Refining a nanobody against holo-[acyl-carrier-protein] synthase

Our target was holo-[acyl-carrier-protein] synthase from Anaerolineae, an enzyme that attaches phosphopantetheine to acyl carrier protein. The site was largely helical, bordered by strand and loop residues, and it mixed charged side chains with aromatic ones.

The target sequence: MVLGVGIDIVEIKEIADSIQNEAFLRRVFTHAELKAVERYRNKAEHLAGKFAAKEAFMKAIGAGIQQEVWFTQIEVLSDESGKPHIHASGEAEKRMKETNAAQIHVSISHAGDVAVAVVILDR

The starting nanobody: QVQLVESGGGLVQAGGSLRLSCAASGSISRIRMMGWYRQAPGKQRELVAAIFSNGNVDYADSVKGRFTLSRDNAKNTVYLQMNSLKPEDTAVYYCNVQSRGNYWGQGTQVTVSS

Backbone model:
């Protein structure tokens, strides 16, 4: 049973500009996420995908309950096949469980200058 | 394009208070972060306080408990209430907005005399 759906579209240039700000970088991305993109020339593209996924997750858990959920509690990493996964911790995990969701599905796509992510919270 | 209007700086004695404001106008799309940085003479610009799109606020350790950042979403304005000011807080304070671009205010001088 689908319990929540969120989608977000992010301009890659927006993220390229934002990650020049240390507060944004450190408060939005985990160490593991930053480590995972070190090997790419187009870091901003990969980080834009992760950011879109975090925003989509926040939308999926519902309006008005996002305030104490930190972006770093929504960790977006890929498995060996390149498939993205979300690990929720802290307040993000608590809010997800309050929706009765047990599974998080995420898909990320890039086209031109944008990244898009969809998150589905499932029973 | 985003325009930033800063106000509220000035001279104050140690222990005093000031309230800074920064109003953003123009082509305002999705604001991801708004806040304040400061730069003292001979030092690097440092974060003071920032509010993110989800409402979370990040403070520098040196100002926690003394400074409060708040936002009026209807006016696209952030306020920095600075209490218990110390001479170490003397700096030029810059408003920063992260949206479709990275925008900085012109800076406002805050001077705290002992």
């Amino acid at each position: 049973m689908v319990l929540g759906v969120g989608i977000d579209i992010v301009e890659i240039k927006e993220i390229a500009d934002s990650i020049q700000n240390e507060a944004f970088l450190r408060r939005v991305f985990t160490h593991a996420e930053l480590k995972a993109v070190e090997r790419y020339r187009n870091k901003a593209e990969h980080l834009a995908g992760k950011f879109a996924a975090k925003e989509a997750f926040m939308k999926a858990i519902g309006a008005g309950i996002q305030q104490e959920v930190w972006f770093t509690q929504i960790e977006v990493l890929s498995d060996e096949s390149g498939k993205p996964h979300i690990h929720a911790s802290g307040e993000a995990e608590k809010r997800m469980k309050e929706t009765n969701a047990a599974q998080i599905h995420v898909s990320i796509s890039h086209a031109g200058d944008v990244a898009v992510a969809v998150v589905i919270l499932d029973r | 394009q985003v325009q930033l209007v800063e106000s509220g700086g000035g001279l104050v004695q140690a222990g005093g208070s000031l309230r800074l404001s920064c109003a953003a106008s123009g082509s305002i799309s999705r604001i991801r972060m708004m806040g304040w940085y400061r730069q003292a003479p001979g030092k690097q610009r440092e974060l003071v306080a920032a509010i993110f799109s989800n409402g979370n606020v990040d403070y520098a350790d040196s100002v926690k408990g003394r400074f409060t950042l708040s936002r009026d979403n209807a006016k696209n304005t952030v306020y920095l209430q600075m209490n218990s000011l110390k001479p170490e807080d003397t700096a030029v304070y810059y408003c920063n907005v992260q949206s479709r671009g990275n925008y900085w205010g012109q800076g406002t001088q805050v001077t705290v005399s002992s």

Structures and outcomes alike were computed, so each verdict on binding was a prediction from the score of a modeled interface, not a measurement. Numbering ran sequentially along each chain, with no antibody scheme.

At the outset, the binder's CDR1 faced the target's acidic Asp8, Glu14 and Glu55. CDR2 lay against target Phe24, Arg27 and Trp70, while CDR3 reached target Glu11, Ser18 and Asn21.

Variant 1. We began in CDR2 with F52L+N56K. Binder Phe52 had rested on target Phe24 and Arg27, while binder Asn56 touched target Trp70 and hydrogen-bonded to the Val69 backbone. The variant was inferior by the score, so the starting design remained the running best. No reliable pose emerged to explain why.

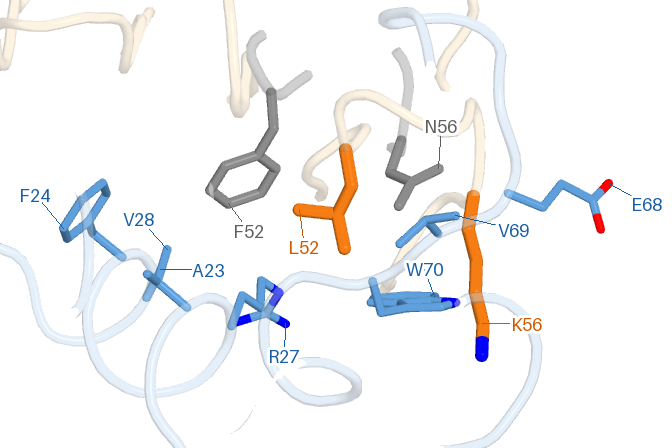
F52L+N56K is shown near target Phe24, Arg27, Val69 and Trp70, with old side chains gray, new ones orange and target residues blue. Only one of the repeated predictions is pictured each time, with dashes for its possible hydrogen bonds; only those that persist from model to model count as bonds in the text.

Variant 2. Next came S53R+N56Y, also in CDR2. Binder Ser53 had only grazed target Glu55 and Phe71, and binder Asn56 had held the target's loop at Val69 and Trp70. This pair proved inferior to the start and was dropped. Its placement was uncertain, so crowding by the larger side chains was only a guess.

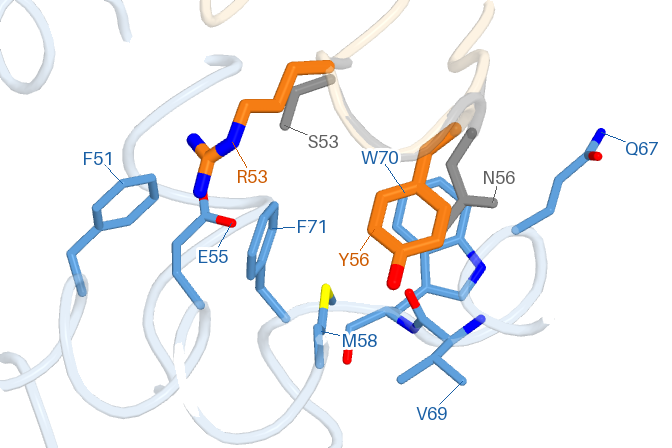
S53R+N56Y is laid onto the earlier pose, near target Glu55, Val69, Trp70 and Phe71.

Variant 3. R32Y+V57I changed CDR1 and CDR2 together. Binder Arg32 had formed salt bridges with target Glu14 and Glu55 and leaned on Phe51, whereas binder Val57 scarcely reached target Trp70. By the score this variant was far superior, and it became the running best. In a shifted pose, Tyr32 nestled among target Phe24, Phe51, Ile65 and Phe71 and hydrogen-bonded to Glu55, while Ile57 merely brushed target Arg27. An aromatic ring probably suited that hydrophobic patch, although this pairing could not separate the replacements.

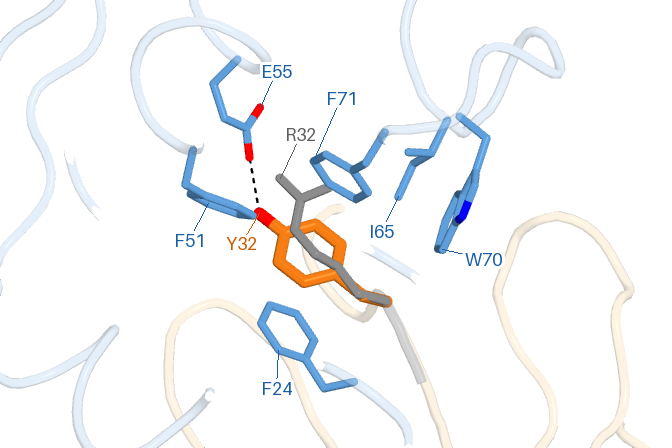
R32Y is shown with the old binder laid onto the new pose, among target Phe24, Phe51, Glu55, Ile65 and Phe71.

Variant 4. S29H+N54F replaced a CDR1 serine with no lasting target contact and a CDR2 asparagine that lay against target Trp70. The result was far inferior to the running best and was set aside. The binder could not be placed with confidence, leaving the cause open.

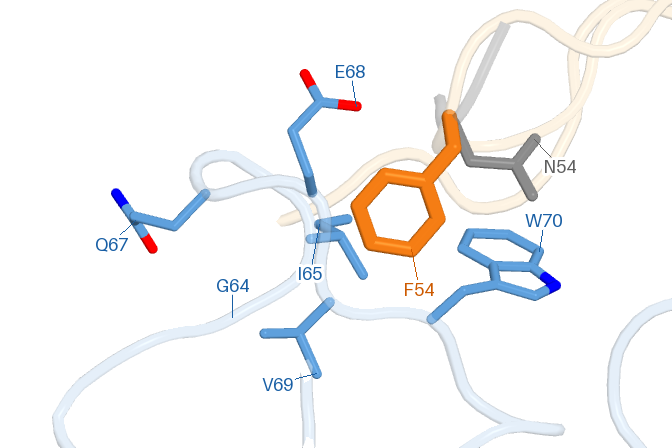
N54F is laid onto the earlier pose, beside target Ile65, Gln67 and Trp70.

Variant 5. Q98L was a single replacement in CDR3, where binder Gln98 had hydrogen-bonded to target Ser18 and Asn21 and pressed against Ser18 and Phe24. The score rated it far inferior, and it was not kept. Leucine retained the packing without the hydrogen bonds, and binder Tyr32 and Leu47 lost their contacts with target Phe24 and Ala23, respectively. In this setting, apparently, nothing repaid those losses.

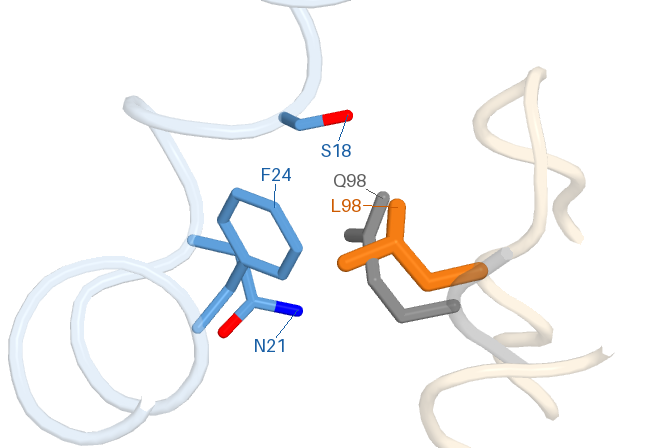
Q98L is shown with target Ser18, Asn21 and Phe24.

Variant 6. A50Y+F52D took us back to CDR2. Binder Ala50 had skimmed target Ala23, and binder Phe52 had covered target Ala23, Arg27 and Trp70. The running best stood, as this variant was far inferior. Tyr50 hydrogen-bonded to target Arg27 and Asp52 formed a salt bridge with it, but position 52 no longer reached target Ala23 or Trp70. Perhaps the new polar pairings could not offset the cost of stripping water from a carboxylate.

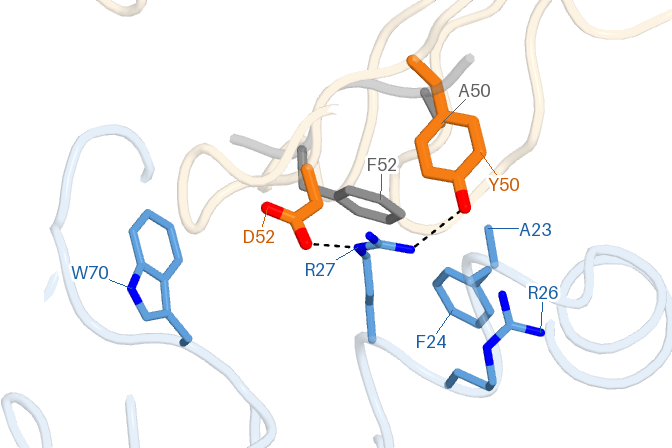
A50Y+F52D appears beside target Ala23, Arg27 and Trp70.

Variant 7. Q98L+R100G altered CDR3 twice. Binder Gln98 still had its hydrogen bonds to target Ser18 and Asn21, and binder Arg100 by then engaged target Asp8 and the Ile9 backbone. The combination was superior by the score, and both replacements were carried forward. The pose moved: Leu98 settled on target Ser18, Asn21 and Phe24, binder Arg30 took over the old partners of Arg100, and binder Tyr32 switched its hydrogen bond to target Glu14. Since Q98L alone had been far inferior, R100G made the difference here, possibly by freeing the binder to sit where leucine fitted.

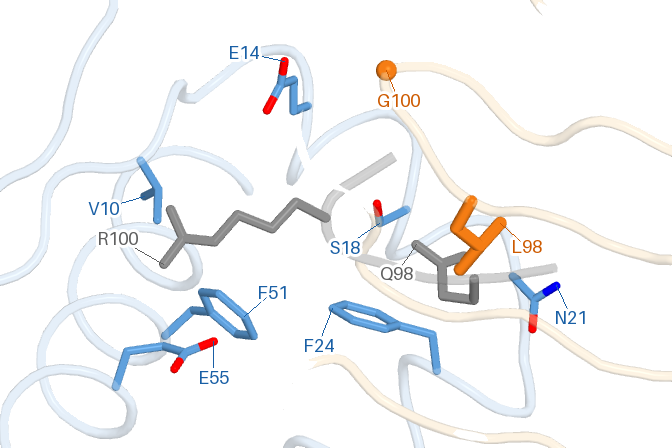
Q98L+R100G is shown with target Glu14, Ser18, Asn21 and Phe24.

Variant 8. Then came Y32R+S53N. Binder Tyr32 had contacted target Glu14, Ile15, Phe24 and Phe51, and binder Ser53 had hydrogen-bonded to target Glu55. This variant came out far inferior and was discarded. Arg32 made salt bridges with target Asp8, Glu14 and Glu55 but left Ile15 and Phe24, while Asn53 found no stable partner. Charge pairing seemed a poor substitute for the ring's packing, the serine's bond, or both.

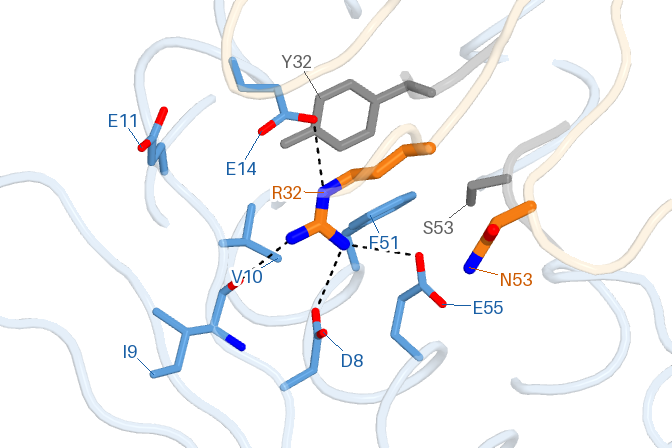
Y32R+S53N appears among target Asp8, Glu14, Phe51 and Glu55.

Variant 9. N56K was tried by itself, at a CDR2 asparagine that touched target Trp70 and hydrogen-bonded to the Gln67 backbone. It was superior by the score and joined the running best. Lys56 lay along target Gln67, Glu68 and Trp70, and neighboring binder Asn54 gained hydrogen bonds to the backbone of target Gln66 and Gln67. The long lysine chain probably helped seat CDR2 against this stretch.

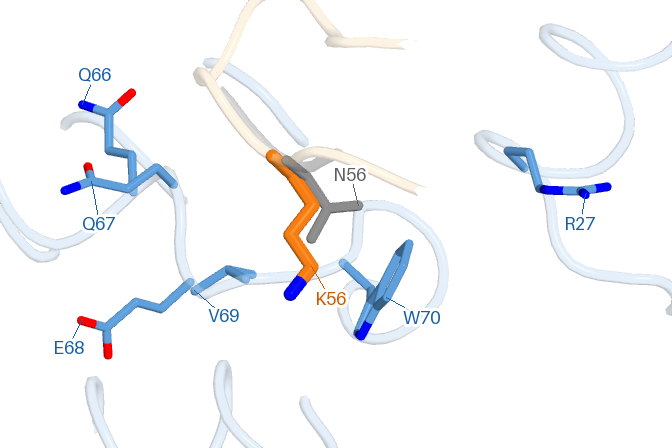
N56K is shown alongside target Gln66, Gln67, Glu68 and Trp70.

Variant 10. N54T+D58N flanked that lysine. Binder Asn54 had fitted against target Met58, Gln66 and Phe71 while bonding to the backbone of Gln66, Gln67 and Val69. Binder Asp58 had touched target Trp70 and formed a salt bridge with Arg27. Far inferior by the score, the pair went no further. There was no trustworthy pose, though losing the amide's reach or the aspartate's charge could plausibly have been responsible.

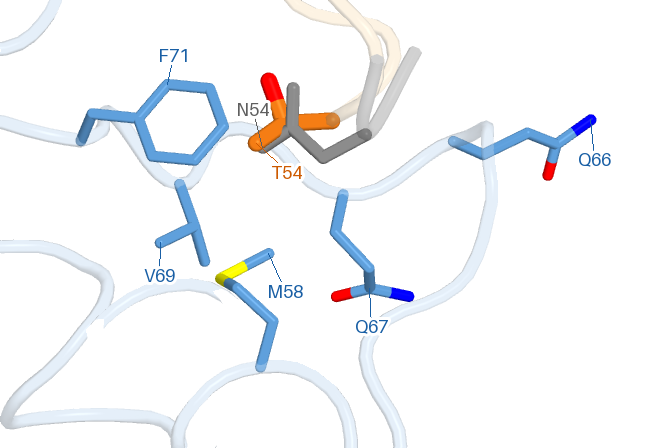
N54T is shown with target Met58, Gln66, Gln67, Val69 and Phe71.

Variant 11. M34A+F52L combined a CDR1 methionine lacking any persistent target contact with the CDR2 phenylalanine then resting on target Phe24, Arg27 and Val28. The variant was superior, and both replacements entered the running best. Leu52 met target Phe71 instead, and Ala34 stayed off the interface, so the contacts did not readily explain the gain. F52L and N56K, inferior together at the start, were now both present, suggesting that their surroundings mattered.

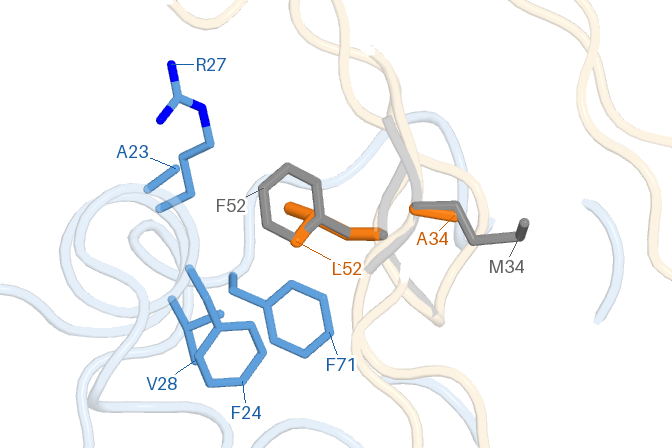
M34A+F52L is shown with target Phe24, Arg27, Val28 and Phe71.

Variant 12. Y32R was now made alone. Binder Tyr32 had been surrounded by target Val10, Glu14, Ile15, Phe24 and Phe51, with a hydrogen bond to Glu14. Arginine was far inferior by the score, so tyrosine stayed. Arg32 paired with target Glu14 and Glu55 but gave up Val10, Ile15 and Phe24, and binder Ser29 and Arg30 lost hydrogen bonds too. This isolated position 32, where filling the hydrophobic patch apparently mattered more than matching nearby charges.

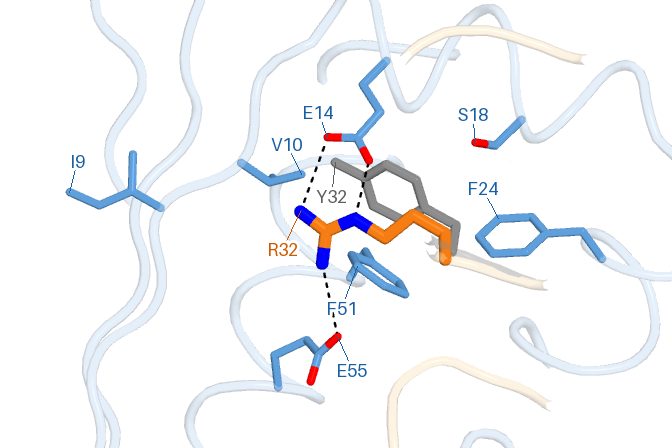
Y32R appears among target Val10, Glu14, Phe24, Phe51 and Glu55.

Variant 13. K56G+L98A shortened side chains in CDR2 and CDR3. Binder Lys56 had lain on target Gln67, Val69 and Trp70, and binder Leu98 on target Ser18, Asn21 and Phe24. The outcome was far inferior, leaving the running best unchanged. Gly56 and Ala98 made only glancing contacts, so lost packing at either or both positions was the likely cause.

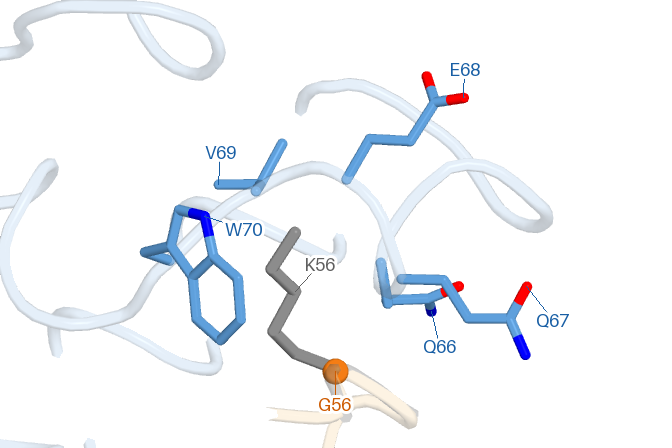
K56G is shown beside target Gln67, Val69 and Trp70.

Variant 14. N102S changed a CDR3 asparagine that just reached target Asn21. The score was essentially level, and the replacement was not adopted. Ser102 had no consistent target contact, which suggested that this position contributed little.

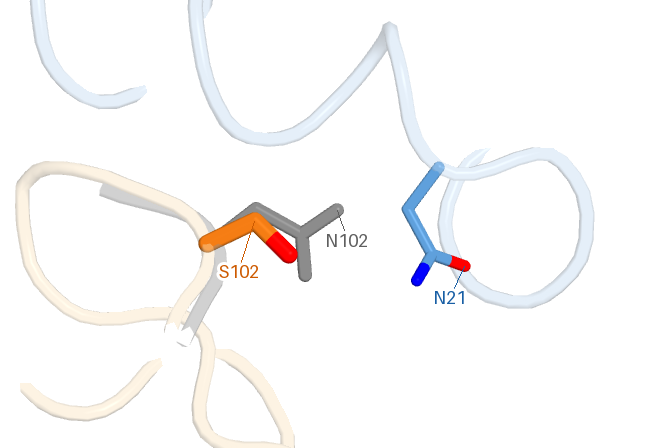
N102S is shown with target Asn21.

Variant 15. S53W+N54T changed adjacent CDR2 residues. Binder Ser53 had bonded to target Glu55, and binder Asn54 to the backbone of target Gln66 and Val69. This was far inferior to the running best and was dropped. Trp53 kept a bond to target Glu55 and reached Phe24, Val28, Phe51 and Phe71, yet Thr54 lost the backbone bonds, and binder Ser29 and Arg30 lost their polar contacts. The extra aromatic packing apparently did not cover those losses, though neither replacement could be blamed alone.

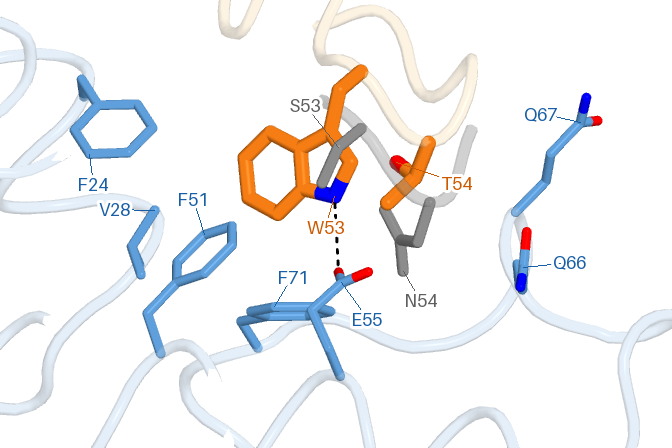
S53W+N54T appears among target Phe24, Phe51, Glu55, Gln66 and Phe71.

Variant 16. In I31V+G100S, the CDR1 isoleucine had no regular target partner, and the CDR3 glycine had lightly touched target Glu14 and Asp17. The variant roughly tied with the running best, which was retained. Val31 stayed clear and Ser100 remained peripheral, although binder Ser29 lost its bond to target Glu14. Modest changes at these margins seemed tolerable.

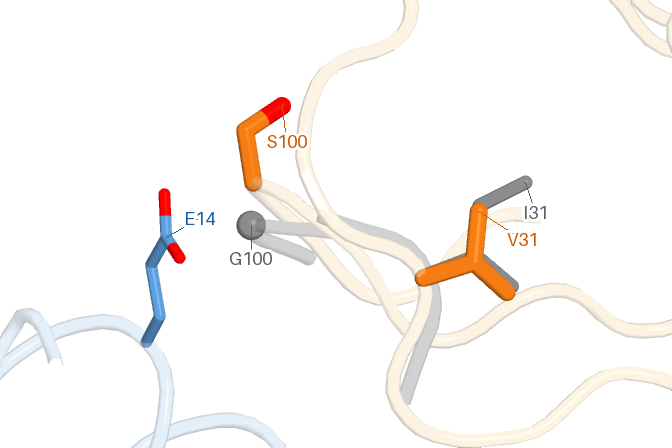
I31V+G100S is shown with target Glu14.

Variant 17. K56I+L98A revisited the binder lysine lying along target Gln67, Val69 and Trp70, and the binder leucine covering target Ser18, Asn21 and Phe24. By the score it was far inferior, and neither replacement was kept. Ile56 held only target Trp70, and Ala98 hardly reached target Ser18, though binder Asn102 gained a bond to target Asn21. Reduced packing again offered a plausible explanation.

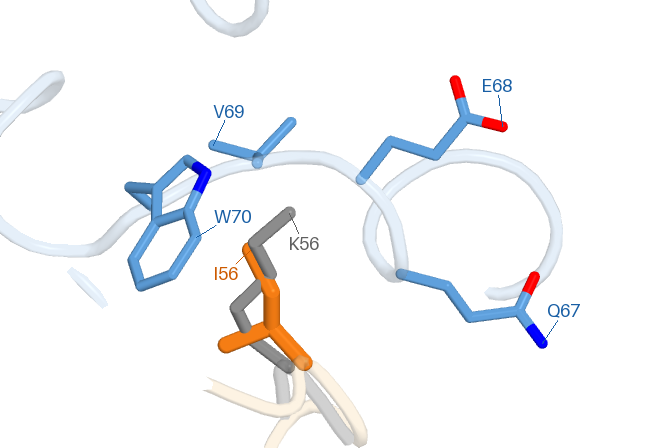
K56I appears beside target Gln67, Val69 and Trp70.

Variant 18. K56G+G101S paired the same lysine, on target Gln67, Val69 and Trp70, with a CDR3 glycine that grazed target Asp17. It was inferior, so the running best held. Gly56 only brushed target Gln67, Ser101 found no steady partner, and binder Asn54 stopped packing against target Gln66. The setback was smaller than with K56G+L98A, hinting that trimming Leu98 had carried its own cost.

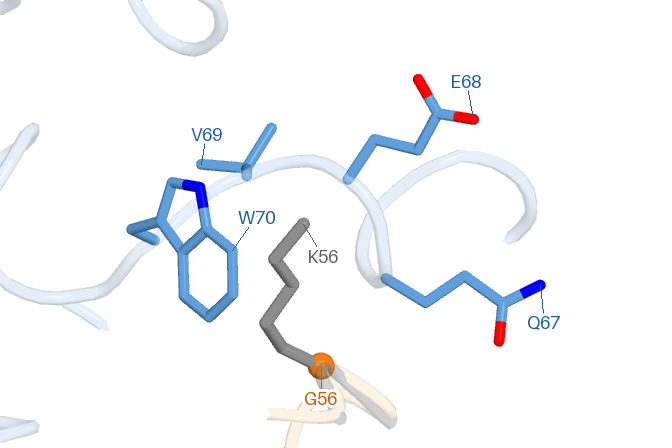
K56G is shown near target Gln67, Glu68, Val69 and Trp70.

Variant 19. R30F+N54M put hydrophobic side chains into CDR1 and CDR2. Binder Arg30 had engaged target Asp8 and the Ile9 backbone, and binder Asn54 the backbone of target Gln66 and Val69. The score judged the pair inferior, and it was set aside. Phe30 made only faint contacts, while Met54 still lay against target Met58 and Phe71 without the hydrogen bonds. One or both positions probably needed a polar group.

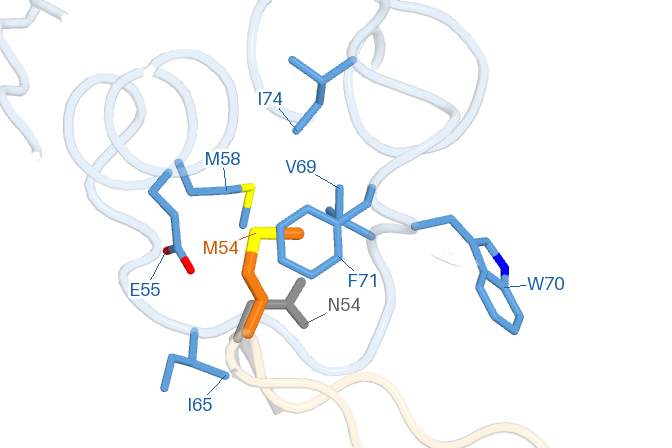
N54M is shown among target Met58, Val69 and Phe71.

The overall best was therefore variant 11, carrying R32Y+M34A+F52L+N56K+V57I+Q98L+R100G. It was far superior to the start by the score, and its interface was predicted with confidence.

The final sequence: QVQLVESGGGLVQAGGSLRLSCAASGSISRIYMAGWYRQAPGKQRELVAAILSNGKIDYADSVKGRFTLSRDNAKNTVYLQMNSLKPEDTAVYYCNVLSGGNYWGQGTQVTVSS

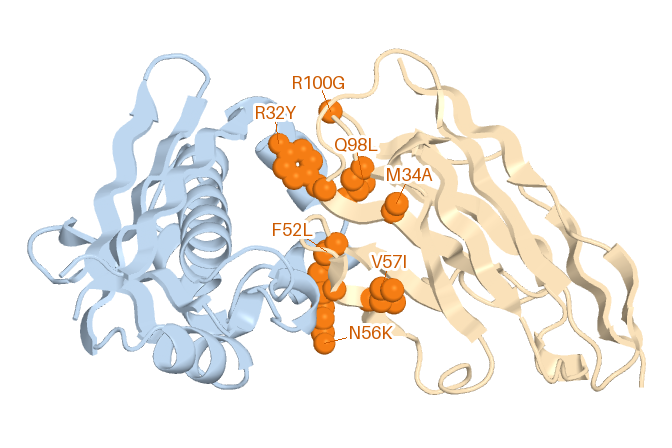
The whole final complex is shown with the target pale blue, the binder pale orange and side chains that differ from the start as orange spheres.

So what did this target want from a binder? Most clearly, the predictions favored tyrosine at binder position 32, with its ring among target Val10, Ile15, Phe24 and Phe51 and a hydrogen bond to Glu14. They also favored a long lysine at binder position 56, along target Gln67, Val69 and Trp70. Leucine at binder position 98 suited target Ser18, Asn21 and Phe24, provided binder position 100 was small, either glycine or serine.

Around that packing, the favored model kept well-placed polar groups: binder Arg30 on target Asp8, binder Ser53 on target Glu55, binder Asn54 on the backbone of target Gln66 and Val69, and binder Asp58 on target Arg27. These were changed only in combination with other replacements, so their individual importance remained less certain.

The predictions argued against arginine at binder position 32, against trimming positions 56 and 98 together, and against combinations that removed the amide at position 54. Added salt bridges or bulk did not reliably improve predicted binding, which was best when the binder covered the hydrophobic patch and kept the surrounding hydrogen bonds.